User: My target is a DUF3106 domain-containing protein from the Telluria group, possibly just one domain of it. Where does my 63-residue minibinder sit on it?

Target: MRYAVLITMMALGCACQLPAQGSQTAAPAARHNSQVKKPMSKQYEQIIAQLALFQKKQDLPALSQAISLAAALPNDASAVAPSALLTDKLSAWLAIFGALDSEIAPDFNPEALPQMTVIPPPESGLPAGASPDSIKDPAVRKKYEEALSANKLSTQRFNYQFKLAEQAERAEAEAEDFIATAWLPDPALTAALKARLGKAKLVPARRTKLQEFINAAKGS

Starting binder: MISKRLVRNALDAFSMEEIEKSVGAVDAARDMLKFFEDIYKQNPDPDLKERIELLKEFLKKNE

This is the structural model for those sequences.
């Protein structure tokens, strides 16, 4: 194992399962013969498959399904040490954040969405909804067609990025509730969680946001 | 479910004036109408309804 899991969870000399998506990494879940127990690994595999579909096809329903499946994984509220259930559910949330953060445009800020820009026609002066076919000059028609395509693409990109921000807020709420209820009540689990987040392959802003949540939840 | 902050950001980014002046204004208005209607189903905010009605009125006049 390993890696095979390249994606995303690791026992690095060791450890267990894993981290990321795309060219990810993973905890070798089982290091010894009798260690493989798998109702969770099948549900985890479904989550990873949905995230792969999301990344490959920009399939927002697949992302939404991955979030629903992760939220439905059982918590282990009585644990006093990192269990397979807690580790697998945490790994699922980390994979979801990796996929989300790889798709969010670098300049997109969900708290200050950029204004949607629709480029006005430069010289056409045509009424709303005018067809390119009504333009006789081929050079003017080409400019109009290019503006039409650019404005359509700009609208579609805005709508897609906003829907990604929506799913990110949903995933954040679910993951934070899981962390607060299943990890933070126990000091040893809190320390294990912090160690895991320090090693996870997260975009720096994501790691910072999770660390700030943990610090605020403990300070109360 | 979409937070009220994200709804407010989408409303603040929206400009009917920019849509009306753009190349492909009718297509943009249709795309934005569907977008706001999907959000309204999740959060029936009155300001969303106002934008939806503006878009519907524009489309009625220009389709």

Model: The site is mostly helical, running from target Tyr144 to Glu169, with neighbouring loops. Binder Leu6, Ala10, Ala13, Phe35 and Ile39 gather around target Phe158 and Phe162, while the binder loop carrying Val23 lies against target Tyr144. All structures and binding effects here are computed predictions rather than laboratory measurements.

User: Does the binder edit F35Y compromise binding relative to the start?

Model: Yes, it is predicted to compromise it severely. Phe35 rests against target Phe158, Asn159 and Phe162, whereas the mutant has no reliable bound position. Tyrosine adds only a hydroxyl, so there may be too little room at the ring's tip. The start remains the current lead.

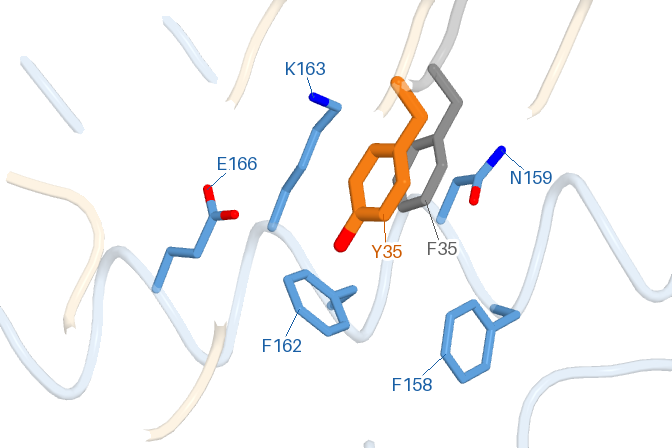
F35Y, with the old side chain in gray, the new one in orange, and target residues including Phe158, Asn159 and Phe162 in blue. The close-ups each come from a single predicted structure, whose polar contacts are dashed; the text counts only contacts that most of the models share.

User: Does F58T make it a better binder?

Model: No, the prediction is a much worse one. Phe58 only grazes target Ala128, yet the threonine mutant cannot be placed with confidence. That contact hardly explains the loss; perhaps the ring supports the binder's own fold.

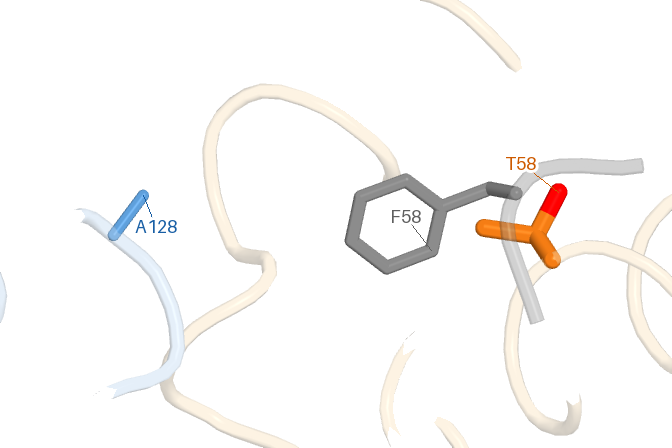
F58T beside target Ala128.

User: In short, what is the expected effect of A28I?

Model: It is expected to enhance binding. Ala28, in the binder's third helix, has no consistent target contact, while isoleucine reaches target Met116 and Asn151. The larger hydrophobic side chain probably fills a gap, outweighing the loss of binder Val26's contacts with target Ala128 and Gly129. This mutant becomes the current lead.

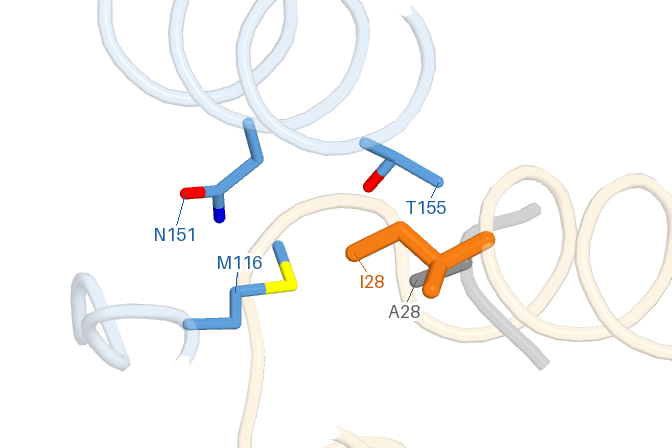
A28I with target Met116, Asn151 and Thr155.

User: Does V23Y compromise binding relative to the current lead?

Model: Yes, predicted binding falls sharply. Val23 nestles among target Pro121, Tyr144, Ala147 and Leu148. Tyrosine keeps the backbone hydrogen bond to target Asn151 but trades Pro121 and Ala147 for Ile119 and Pro120. The ring seems too bulky to settle in the same recess.

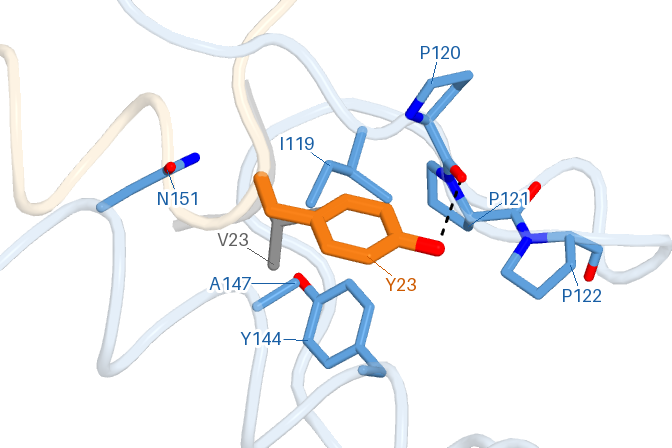
V23Y among target Ile119, Pro120, Pro121, Tyr144 and Ala147.

User: Does F35N make this a better binder?

Model: No, its modelled binding is about the same. Asparagine gives up contact with target Phe158, Phe162 and Lys163 but hydrogen-bonds to Asn159. Elsewhere, binder Leu6 gains contact with target Glu166, and binder Asp31 loses its salt bridge to target Lys152. The gains may offset the losses, which suggests that a ring is optional here. The current lead keeps Phe35.

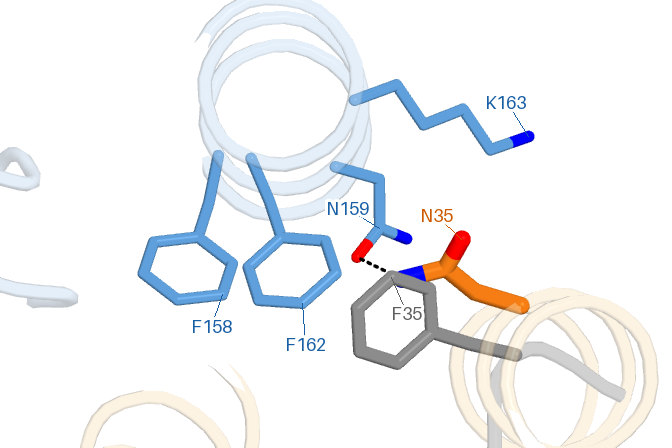
F35N with target Phe158, Asn159, Phe162 and Lys163.

User: What effect should I expect from E18D?

Model: Essentially none is expected. Glu18, in the binder's second helix, just brushes target Met116, and the shorter aspartate keeps the charge without a steady contact. Binder Leu6 and Asn9 pick up target Pro110 and Glu111 respectively, to no clear benefit, so the edit is not kept.

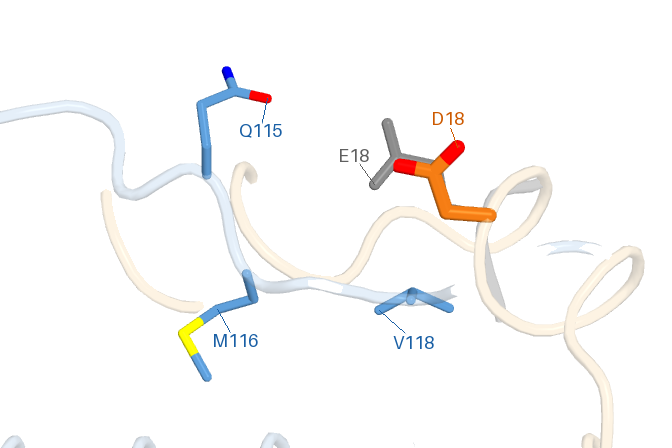
E18D near target Gln115, Met116 and Val118.

User: Does A25K compromise binding?

Model: Yes, heavily, according to the prediction. Ala25 lightly touches target Ala128 and Gly129, and with lysine no dependable complex emerges. A long, charged side chain may be hard to accommodate so near that target loop.

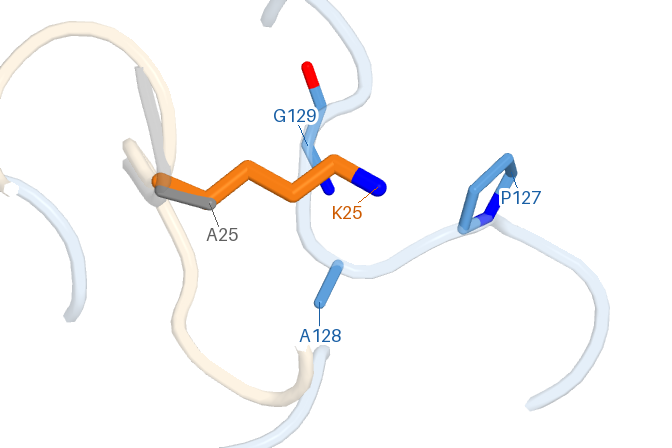
A25K laid onto the current lead's pose, beside target Pro127, Ala128 and Gly129.

User: Does A13L make it a better binder?

Model: Yes, it is predicted to. Ala13 touches only target Phe158, while leucine also reaches Glu111, Ala112 and Leu113, plausibly bridging the target's helix and loop. Binder Leu6, Val26 and Phe58 also gain packing against target Pro110, Gly129 and Ala128 respectively. The current lead now carries A28I and A13L.

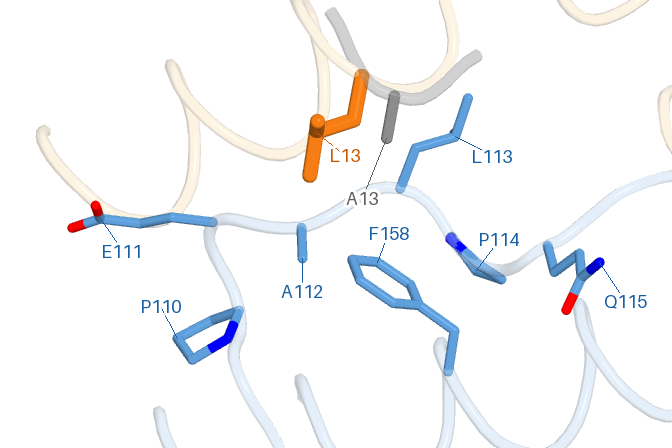
A13L with target Glu111, Ala112, Leu113 and Phe158.

User: What is the expected effect of I2R, A10V and F14V together?

Model: They are expected to diminish binding greatly. Binder position 2 lets go of target Glu166, and position 10 shifts from target Phe162 to Leu113. Binder Phe14 covers target Pro114, Met116, Thr155 and Phe158, of which valine retains only Met116. Binder Arg5 also loses its salt bridge to target Glu169. Thinner packing is a likely cause, but no single edit can be blamed.

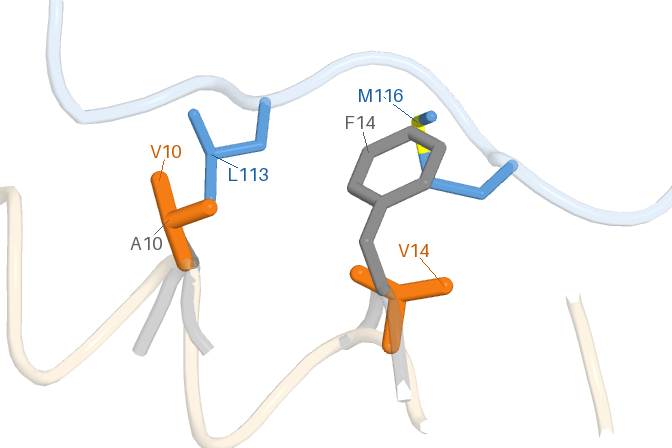
F14V and A10V near target Leu113 and Met116, with the old binder laid onto the new pose.

User: Do N9D, L13M and V23R compromise binding?

Model: Yes, the computed loss is large. In the current lead, Asn9 skims target Pro110 and Glu111, Leu13 spans the target's loop and helix, and Val23 lies against target Thr117, Ile119, Tyr144, Ala147 and Leu148. The mutant has no trustworthy placement. Arginine may suit that largely nonpolar recess poorly, though the edits cannot be separated.

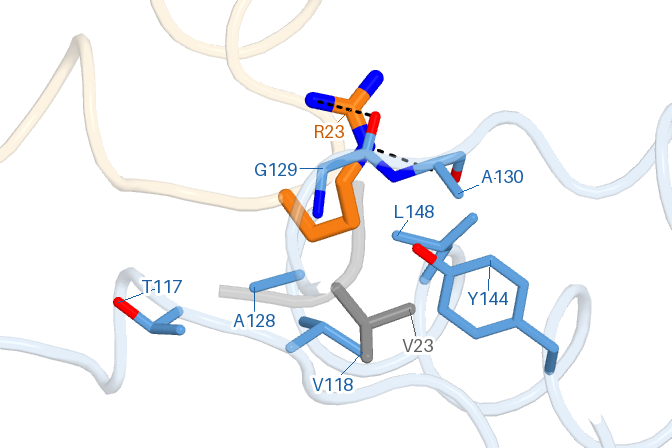
V23R with target Thr117, Val118, Tyr144 and Leu148.

User: Is the binder better with F14K?

Model: No, it is predicted to be far worse. Phe14 lies across target Pro114, Met116, Thr155 and Phe158, and lysine leaves the binding arrangement uncertain. This mostly hydrophobic patch probably cannot repay the cost of stripping water from a charged group.

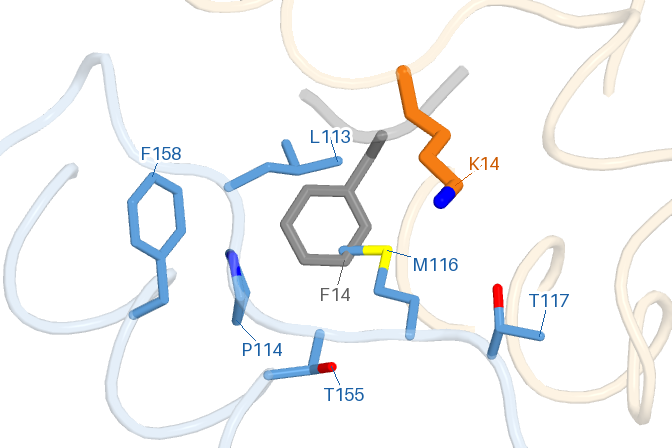
F14K against target Pro114, Met116, Thr155 and Phe158.

User: Briefly, what should L13A, F14I and V23A do to binding?

Model: They are expected to enhance it. Binder Ala13 returns to touching only target Phe158, and binder Ile14 meets target Met116 and Val118. Binder Ala23 leaves target Leu148, gains Pro121 and keeps Tyr144, Ala147 and the bond to Asn151, while its backbone pairing moves from target Thr117 to Ile119.

Packing also shifts elsewhere, with gains at binder Ser22, Ile28 and Asp31 and losses at Leu6, Lys21 and Met32. Smaller side chains may let the binder seat differently, but the credit belongs to the set. All three enter the current lead, undoing A13L.

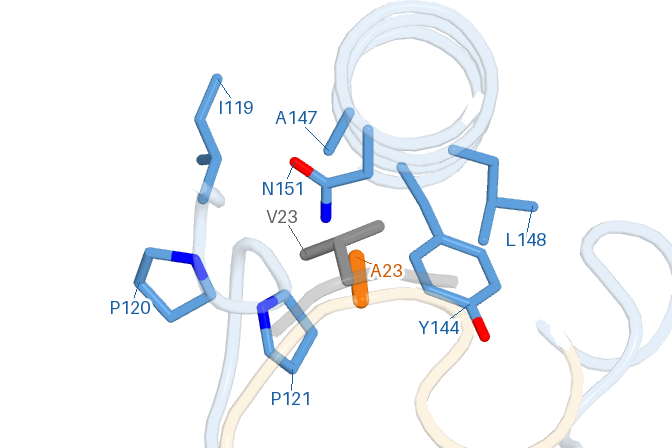
V23A among target Ile119, Pro121, Tyr144, Ala147 and Asn151.

User: Does N9L compromise binding relative to that lead?

Model: No, it roughly matches it in the prediction. Both side chains touch target Leu113, but leucine cannot make asparagine's hydrogen bond to the target Pro114 backbone. Binder Arg5 loses its salt bridge to target Glu111, and binder Asp31 its contact with target Thr155. New backbone hydrogen bonds from binder Asp12 and Ala13 to target Gln115 and Met116 may compensate. Asn9 stays.

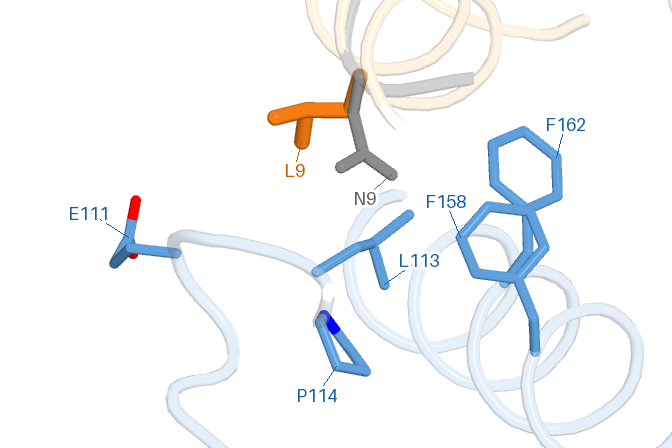
N9L with target Glu111, Leu113 and Pro114.

User: Do R5W, L6R and N9W make a better binder?

Model: No, modelled binding is much weaker. Binder Arg5 forms salt bridges with target Glu111 and Glu169, Leu6 fits against target Phe162, Ala165, Glu166 and Glu169, and Asn9 bonds to target Pro114. The mutant finds no convincing position. Lost charge pairing, a newly buried charge and two bulky rings could each contribute.

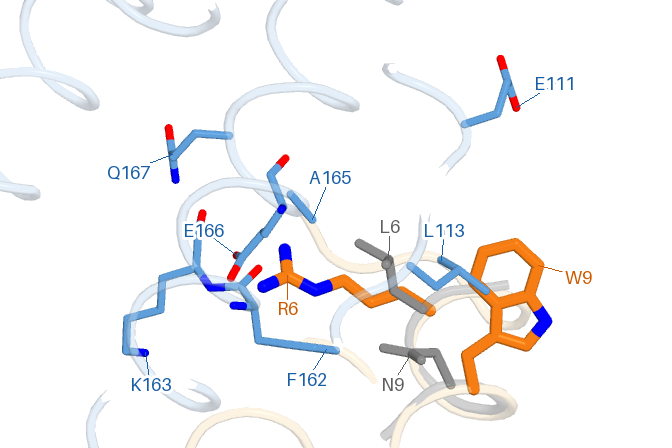
L6R and N9W laid onto the current lead's pose, near target Leu113, Phe162, Ala165 and Glu166.

User: What is the expected effect of Q42R?

Model: It is expected to make little difference. Glutamine's hydrogen bond to target Glu166 becomes a salt bridge with arginine. Charge pairs often add little where water competes for them, which may apply here. The current lead keeps Gln42.

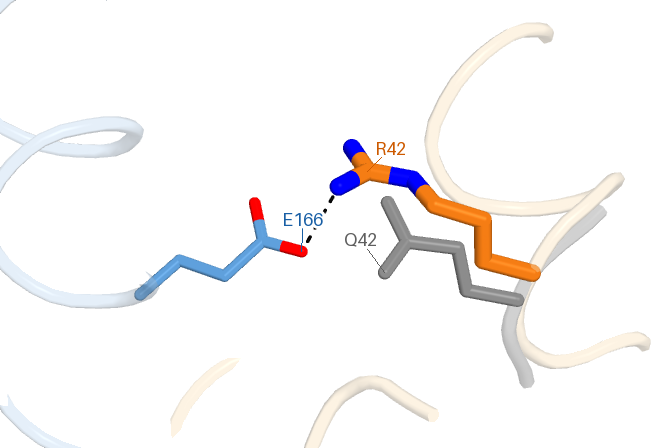
Q42R beside target Glu166.

User: Do I14L, A23T and F58I compromise binding?

Model: Yes, the predicted drop is steep. Binder Ile14 contacts target Met116 and Val118, Ala23 tucks against target Pro121, Tyr144 and Ala147, and Phe58 grazes target Ala128. The mutant's placement is too uncertain to assign contacts. Threonine might crowd the recess, leucine might fit differently, or losing the ring might unsettle the binder; the cause is unresolved.

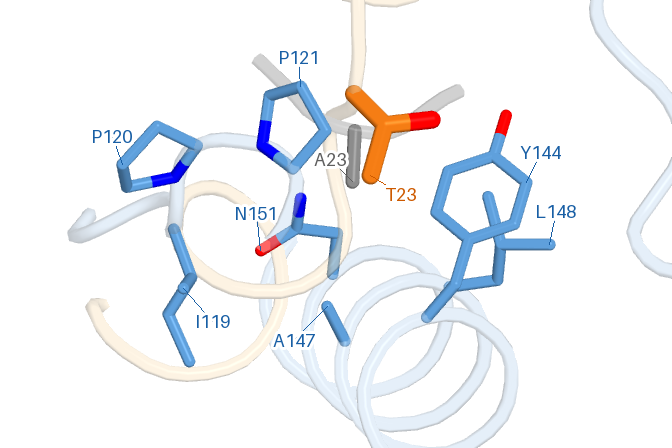
A23T laid onto the current lead's pose, among target Ile119, Pro121, Tyr144 and Ala147.

User: Which design ranks best overall?

Model: The one carrying F14I, V23A and A28I, which is predicted to bind far better than the start and has a confidently modelled interface.

Its sequence: MISKRLVRNALDAISMEEIEKSAGAVDIARDMLKFFEDIYKQNPDPDLKERIELLKEFLKKNE

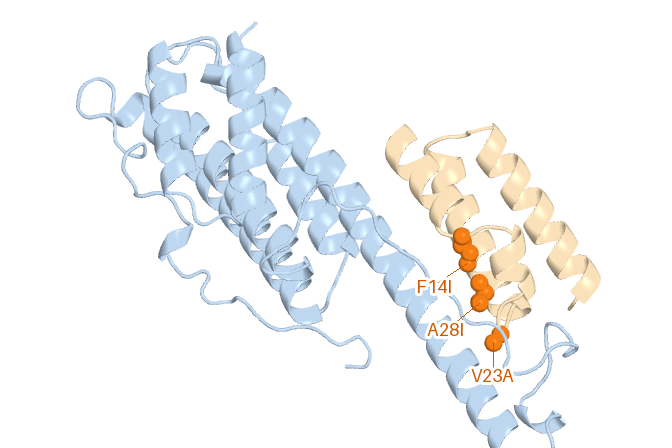
The whole complex, with the target pale blue, the binder pale orange, and the side chains that differ from the start as orange spheres.

User: What does this target want from a binder?

Model: The predictions favor hydrophobic cover over target Phe158 and Phe162, supplied by binder Ile2, Leu6, Ala10, Ala13, Phe35 and Ile39. Polar partners border it: binder Arg5 pairs with target Glu111 and Glu169, and either glutamine or arginine at binder position 42 meets target Glu166.

They also favor isoleucine at binder position 28 and a sizeable hydrophobic residue at 14, both near target Met116 and Val118. Binder position 23 does best with a small nonpolar side chain, its backbone bonding to target Ile119 and Asn151. Ile14 and Ala23 are supported only as a set with Ala13; alongside Phe14 and Val23, Leu13 is preferred.

On the binder, the predictions argue against lysine at 14 or 25, tyrosine at 23, and tyrosine at 35, although the smaller asparagine is tolerated there. They also favor keeping Phe58, despite how little of the target it touches.